The target is dihydrofolate reductase from Enterobacteriaceae.

Target sequence: MRMIAAVGRNFEIGRGNELPWKCSADLRLFRELTHGFTVIMGRKTAQSLGKPLPGRRNVMLTRSQGIEVPQGIQSASVERCLREFPNAWVIGGSAVYEAMLSHVTEVWLSHINVEVPDADAFFPFEAMRQMGFEAVDVVNEFIGDDNSPSFKQIVYRKMK

Starting minibinder sequence: MTPLEILEKFLKKYGSEFIINYELLPSEEDLEKVKNFIAKHKIPSFITRVRIGKNFRVRLEVIP

Predicted complex (target, then binder):
């Protein structure tokens, strides 16, 4: 199981229920990496999609029964996800990143070269580092322009 | 010659996919020069690196 996120300079991932930046290059990369896999997300993320991500099994992580599940998305517990979807990507938001961090083998972070002063959701980067995840590779770089922020995508692995 | 035309000439010479770190070009230093050129002239580009032993396979793609 792997984790993927795009983060600002201060590990910002959201403001309200929206992405805090527009980066079509990172969205393209996200689609290419996750297509054909199961994706695991929180309720707020599932509700913000508008429709399920195409070409991927969309799973909303929940412990509660009777919770409204958006059309085309299935719900599952952590235990079910680990048993049935061992090759899934965890795609957020912050509560789901925190809940799944001990269960993943890799974290793929796109470090977007922006700051979001009024961000209200963050990737748990310090907790990830405290668990022993270390940067192993820069696998993708995007060099942008005035309209498109640059980023580096770094793979982090837990060193035994 | 425009910055894009200069970059396209580089890609024709070296290809858009190459291996860095040995006697064949481009070197890591040459890649950094190309990255700086791209950044200076604001030519949106992807650079993908895949580790192959102690080497890297690098792909450079200009975004239209």
């Amino acid at each position: 199981m792997r984790m993927i996120a795009a983060v600002g300079r201060n590990f910002e991932i959201g403001r309200g229920n929206e992405l805090p930046w527009k980066c079509s290059a990172d969205l393209r990369l996200f689609r290419e990496l996750t297509h054909g896999f199961t994706v695991i997300m929180g309720r707020k993320t599932a509700q913000s999609l508008g429709k399920p991500l195409p070409g991927r099994r969309n799973v909303m992580l929940t412990r509660s029964q009777g919770i409204e599940v958006p059309q085309g998305i299935q719900s599952a517990s952590v235990e079910r996800c680990l048993r049935e979807f061992p090759n899934a990507w965890v795609i957020g938001g912050s509560a789901v990143y925190e809940a799944m961090l001990s269960h993943v083998t890799e974290v793929w972070l796109s470090h977007i070269n922006v700051e979001v002063p009024d961000a209200d959701a963050f990737f748990p980067f310090e907790a990830m580092r405290q668990m022993g995840f270390e940067a192993v590779d820069v696998v993708n770089e995007f060099i942008g322009d005035d309209n498109s922020p640059s980023f580096k995508q770094i793979v982090y692995r837990k060193m035994k | 010659m425009t910055p894009l035309e200069i970059l396209e000439k580089f890609l024709k010479k070296y290809g858009s996919e190459f291996i860095i770190n040995y006697e064949l070009l481009p070197s890591e230093e040459d890649l950094e020069k190309v990255k700086n050129f791209i950044a200076k002239h604001k030519i949106p580009s992807f650079i993908t690196r895949v580790r192959i032993g102690k080497n890297f396979r690098v792909r450079l793609e200009v975004i239209p």

All structures here, and all calls on whether a swap strengthens, weakens or maintains binding, are computed rather than measured.

Problem: What does Phe46Val/Ile47Lys do to the starting binder?

Solution: The pair is expected to reduce affinity sharply. In the starting binder's second strand, Phe46 rests against target Ala25, Arg28, Phe142 and Phe151, while Ile47 touches target Ile143 and pairs its backbone with target Glu141. The new design has no reliable bound model, but shrinking the ring and putting a charge on a hydrophobic patch could both hurt. The start remains the parent sequence.

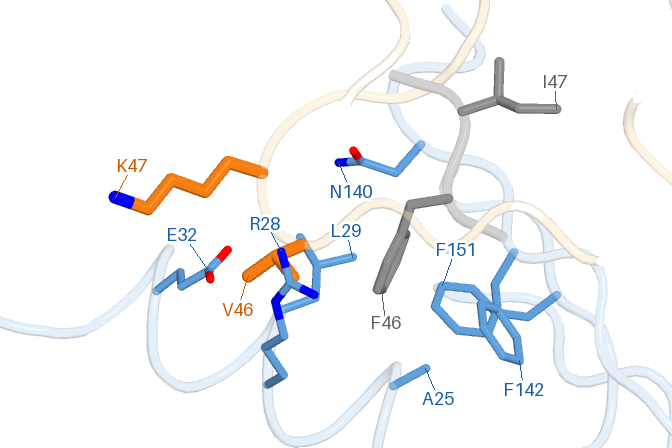
Phe46Val/Ile47Lys is overlaid on the parent pose, with old side chains gray, new ones orange, and target residues including Ala25, Arg28 and Phe142 blue. Throughout, dashed lines are the polar contacts of just the one model drawn; the text goes by what most predictions agree on, which may be fewer bonds.

Problem: What about Ile47Ser on its own?

Solution: Predicted affinity falls steeply, and the swap is dropped. The binder can no longer be placed with confidence. Serine could still offer the backbone hydrogen bond to target Glu141, so the likely loss is isoleucine's hydrophobic contact with target Ile143.

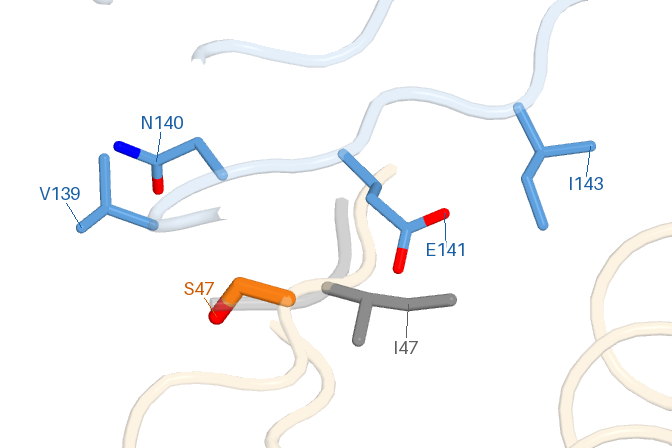
Ile47Ser is overlaid on the parent pose near target Glu141 and Ile143.

Problem: How does Ile47Asn/Glu61Asp fare?

Solution: It too is expected to reduce affinity greatly, so the parent sequence stands. A polar group again replaces the side chain touching target Ile143. In the binder's third strand, Glu61 forms a salt bridge with target Arg28, which the shorter aspartate may struggle to reach. The bound arrangement is uncertain, and the effects cannot be separated.

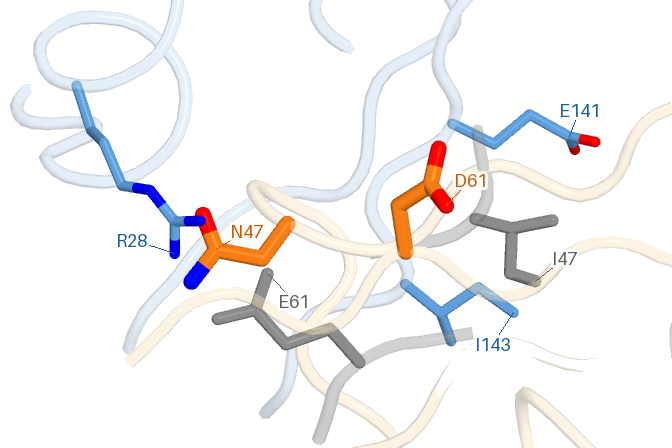
Ile47Asn/Glu61Asp is overlaid on the parent pose beside target Arg28, Glu141 and Ile143.

Problem: What happens with Thr48Asn, in the binder's second strand?

Solution: This swap is expected to enhance affinity greatly and joins the parent sequence. Thr48 hydrogen-bonds to target Asn140, whereas Asn48 simply lies against it in this model. Elsewhere, binder Lys35 gains packing against target Glu141, and binder Ile63 against target Phe142. Binder Lys42 and Phe46 lose touch with target Asp145 and Phe151, respectively, and binder Arg49 loses its backbone bond to target Val139. The interface seems to resettle, though these exchanges do not readily explain so large a gain.

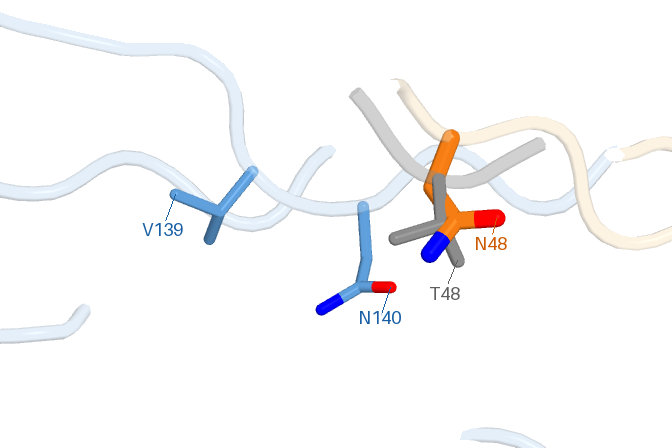
Thr48Asn is shown with target Val139 and Asn140.

Problem: Where does Glu17Gly/Ile38Leu take the design?

Solution: Enhanced affinity is expected, and both swaps carry forward. Position 17, in the binder's first strand, makes no lasting target contact before or after. In the second helix, Leu38 leans on target Ile143 as isoleucine did, and nearby binder Lys42 regains contact with target Asp145. Leucine's different branching may fit better, but neither swap is tested alone.

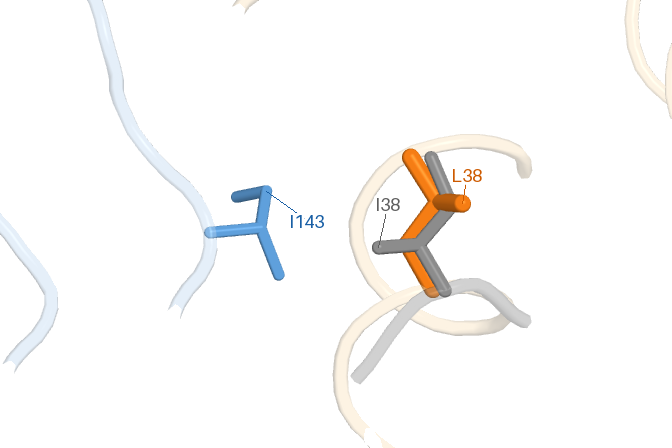
Ile38Leu is shown with target Ile143.

Problem: What is the effect of Phe46Trp/Ile47Ala?

Solution: A large reduction in affinity is predicted, and neither swap is kept. In the parent sequence, Phe46 sits among target Ala25, Arg28, Leu29 and Phe142, and Ile47 covers target Ile143. Tryptophan may be too bulky and alanine too small, although there is no trustworthy pose to confirm either idea.

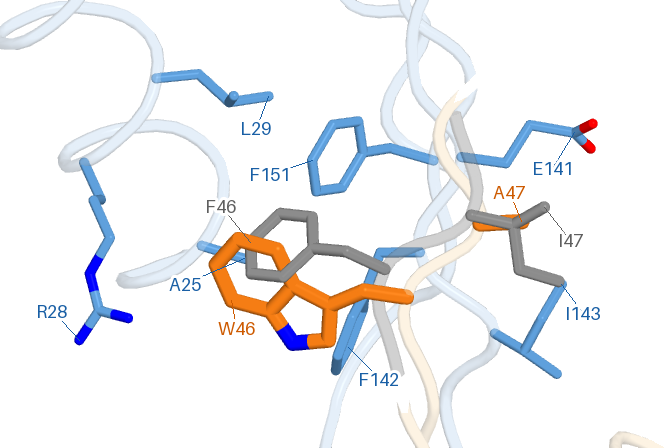
Phe46Trp/Ile47Ala is shown with target residues including Arg28, Leu29, Phe142 and Ile143.

Problem: How does the binder respond to Ser45Tyr/Asn48Trp?

Solution: Its expected affinity drops heavily, leaving the parent sequence unchanged. There, Ser45 pairs backbone to backbone with target Ile143, and Asn48 now hydrogen-bonds to target Asn140. The new design finds no clear placement, perhaps because large aromatic rings crowd the closely paired strands.

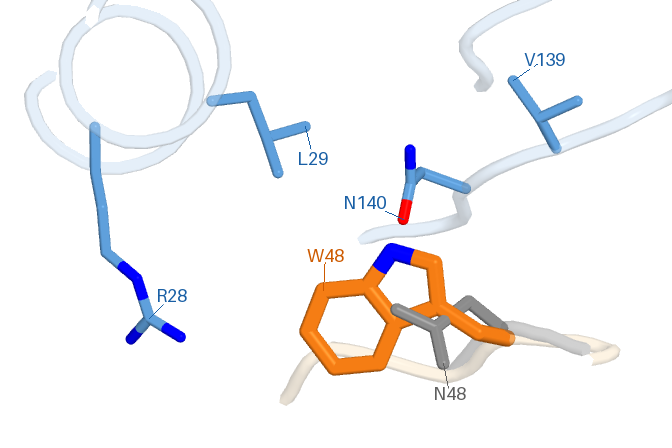
Asn48Trp is overlaid on the parent pose near target Arg28, Leu29, Val139 and Asn140.

Problem: What comes of Pro44Phe/Ser45Asp?

Solution: This design is expected to reduce affinity severely and is set aside. Binder Pro44, in the loop before the second strand, nestles against target Phe142 and Asp145, while binder Ser45 bonds to the backbone of target Ile143. With the new pose unresolved, possible causes include the loss of proline's rigidity and repulsion between the added aspartate and target Asp145 or Asp146.

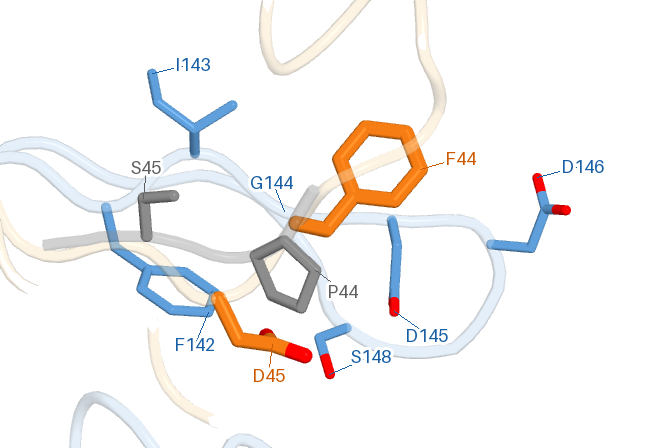
Pro44Phe/Ser45Asp is overlaid on the parent pose beside target Phe142, Ile143, Asp145 and Asp146.

Problem: How does Leu38Ala/Ser45Tyr compare with the parent sequence?

Solution: Modelled affinity is far lower, so both swaps are discarded. Both original residues engage target Ile143, Leu38 through its side chain and Ser45 through its backbone. No convincing complex emerges after the change. Alanine probably gives up hydrophobic contact, and tyrosine may crowd the strand, but their shares are unknown.

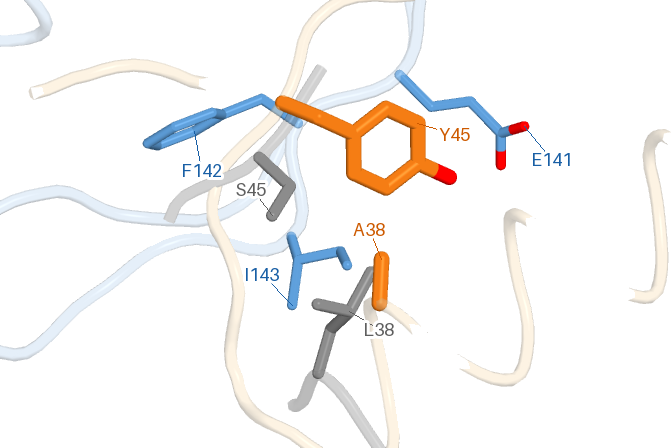
Leu38Ala/Ser45Tyr is shown with target Glu141, Phe142 and Ile143.

Problem: What does Ala39Lys/Asn48Thr do?

Solution: Affinity is expected to stay about the same, and the parent sequence is retained. In the binder's second helix, Ala39 only grazes target Ile143, while the longer lysine lies against it. Thr48 keeps the hydrogen bond to target Asn140. Given asparagine's earlier advantage, the lysine contact might be offsetting a cost from threonine.

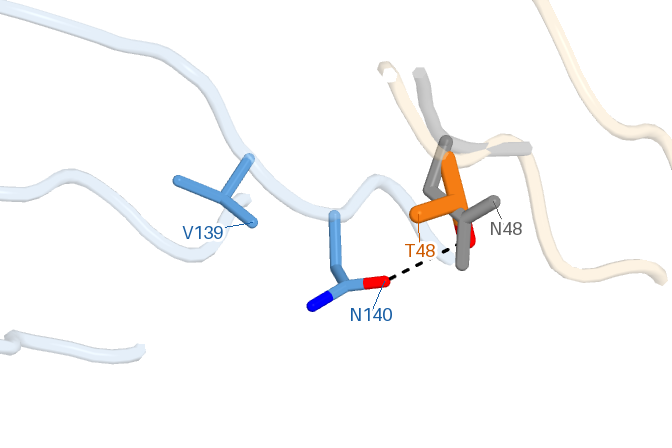
Asn48Thr is shown with target Val139 and Asn140.

Problem: What follows from Ile43Leu/Pro44Leu in the binder's loop?

Solution: Predicted affinity is essentially unchanged, and the swaps are not adopted. Either residue at position 43 just brushes target Ile143. Leu44 keeps proline's contacts with target Phe142 and Asp145 and adds Gly144. Binder Ser45 gains packing against target Ile143, but binder Lys42 and Ile63 lose theirs against target Asp146 and Phe142, respectively. These changes may cancel, and proline appears replaceable.

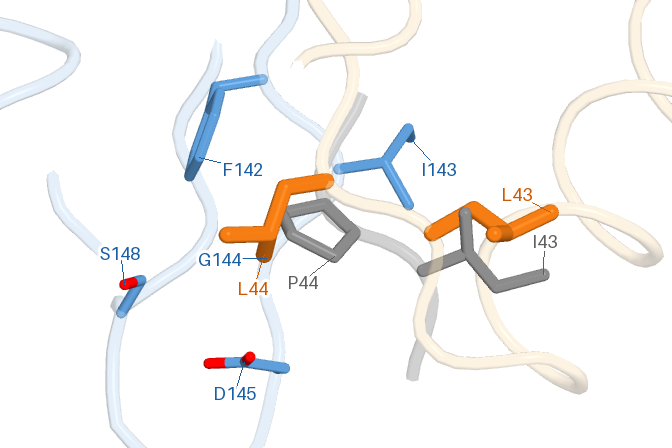
Ile43Leu/Pro44Leu is shown with target Phe142, Ile143, Gly144 and Asp145.

Problem: How does Leu38Met/Phe46Asn turn out?

Solution: It is expected to reduce affinity substantially and goes no further. Its docking is uncertain, but methionine could plausibly preserve leucine's contact with target Ile143. The stronger suspect is the small, polar Asn46, a poor substitute for a ring lying against target Ala25, Arg28, Leu29 and Phe142.

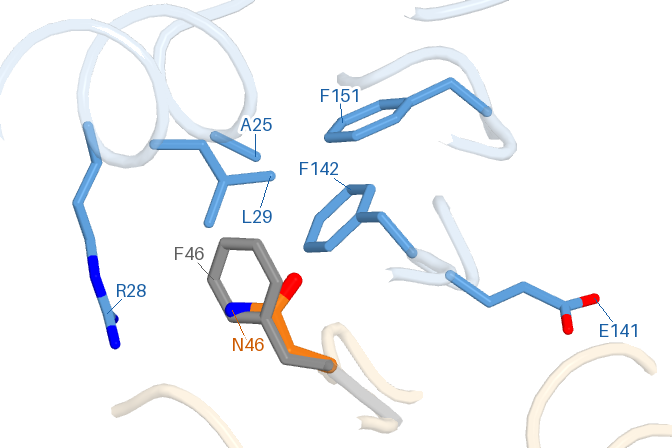
Phe46Asn is overlaid on the parent pose among target Ala25, Arg28, Leu29 and Phe142.

Problem: What happens with Ile43Met/Asn48Ser?

Solution: The pair is expected to enhance affinity, making this design the parent sequence. Met43 skims target Ile143 as isoleucine did, and Ser48 preserves the hydrogen bond to target Asn140. Binder Lys42 loses its packing against target Asp145. These contacts leave the gain unexplained.

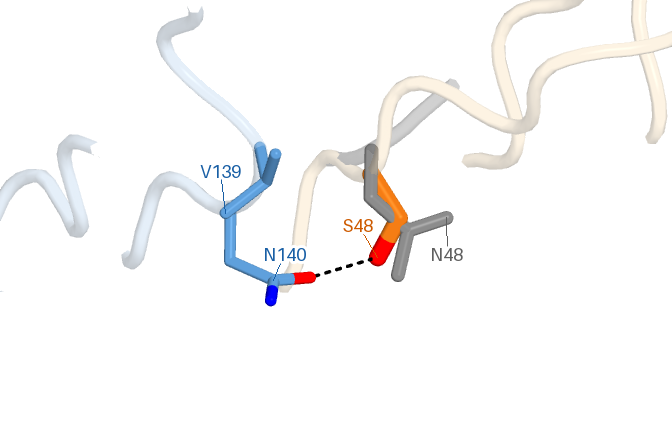
Asn48Ser is shown with target Val139 and Asn140.

Problem: What is the effect of Lys42His?

Solution: Reduced affinity is expected, so lysine stays. From the binder's loop, Lys42 lies against target Asp146 and forms a salt bridge with it. Histidine makes only glancing contact with target Asp145 and Asp146. Being shorter and mostly uncharged at neutral pH, it probably suits this acidic loop less well.

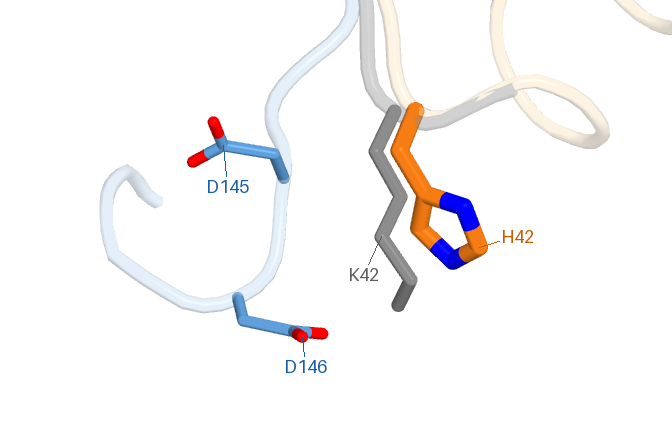
Lys42His is shown with target Asp145 and Asp146.

Problem: How does Pro26Val/Ser48Asn fare?

Solution: Predicted affinity rises, and both swaps enter the parent sequence. Binder loop position 26 has no persistent target contact in either form. Asn48 keeps serine's hydrogen bond to target Asn140 and also bonds to the backbone of target Val139. Binder Arg49 settles against target Val138 and Val139, while binder Phe46 loses contact with target Leu29. Among like charges, binder Arg59 moves away from target Arg28 as binder Lys35 approaches target Lys152. The amide's longer reach may help, though Val26 could also contribute.

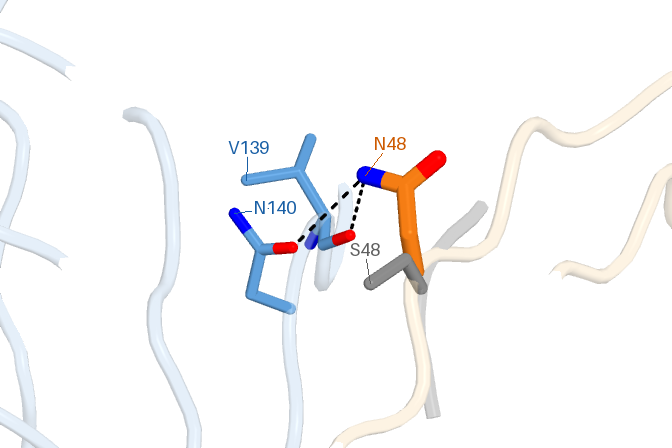
Ser48Asn is shown with target Val139 and Asn140.

Problem: What does Ala39Val do in the binder's second helix?

Solution: Affinity is expected to hold steady, and alanine is retained. Like alanine, valine hardly reaches target Ile143, so its extra bulk seems to add little. Binder Ser45 gains packing against that residue, while binder Lys42 loses packing against target Asp146.

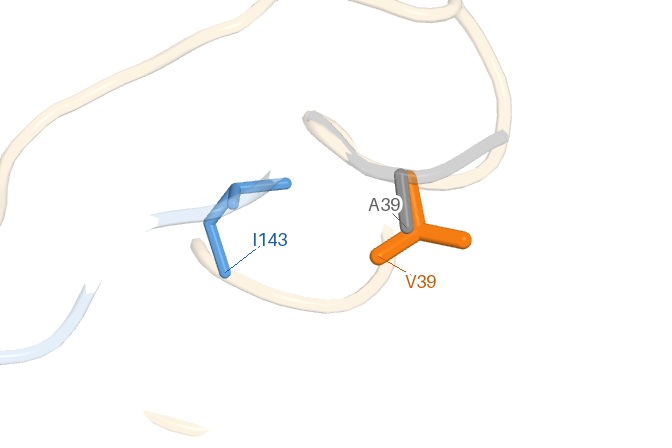
Ala39Val is shown with target Ile143.

The best design in the series carries Glu17Gly/Pro26Val/Ile38Leu/Ile43Met/Thr48Asn. Its interface is modelled with confidence, and its expected affinity is far above that of the start.

Final sequence: MTPLEILEKFLKKYGSGFIINYELLVSEEDLEKVKNFLAKHKMPSFINRVRIGKNFRVRLEVIP

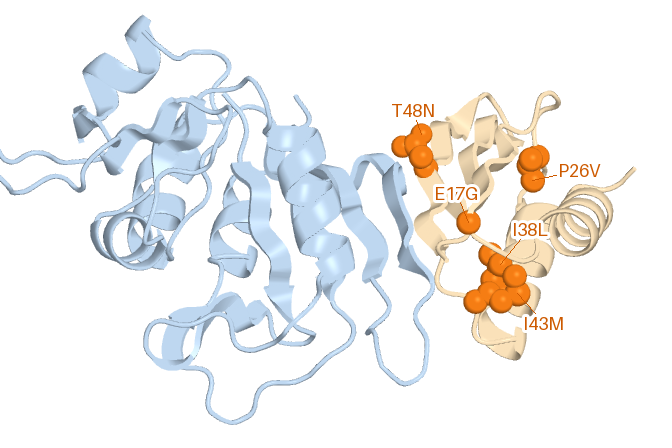
The whole final complex shows the target in pale blue and the binder in pale orange, with side chains that differ from the start as orange spheres.

For this target, the predictions favor a binder strand at positions 45 to 49 whose backbone pairs with target Val139, Glu141 and Ile143. Hydrophobic side chains support that pairing: binder Phe46 meets target Ala25, Arg28 and Phe142, while binder Ile47 and Leu38 cover target Ile143. Proline or leucine appears acceptable at binder position 44. Position 48 suits a compact polar residue that can bond to target Asn140, with asparagine best supported.

Around this core, the models favor complementary charges. Binder Lys42 pairs with target Asp146, binder Lys35 and Arg49 with target Glu141, binder Arg49 and Arg51 with target Asp137, and binder Glu61 with target Arg28. Of these, only Lys42 is probed alone.

The predictions argue most directly against serine at binder position 47 and histidine at 42. With less certainty, because the swaps come in pairs, they also disfavor other small or polar residues at 47, replacing Phe46, alanine at 38, phenylalanine at 44, tyrosine or aspartate at 45, and tryptophan at 48.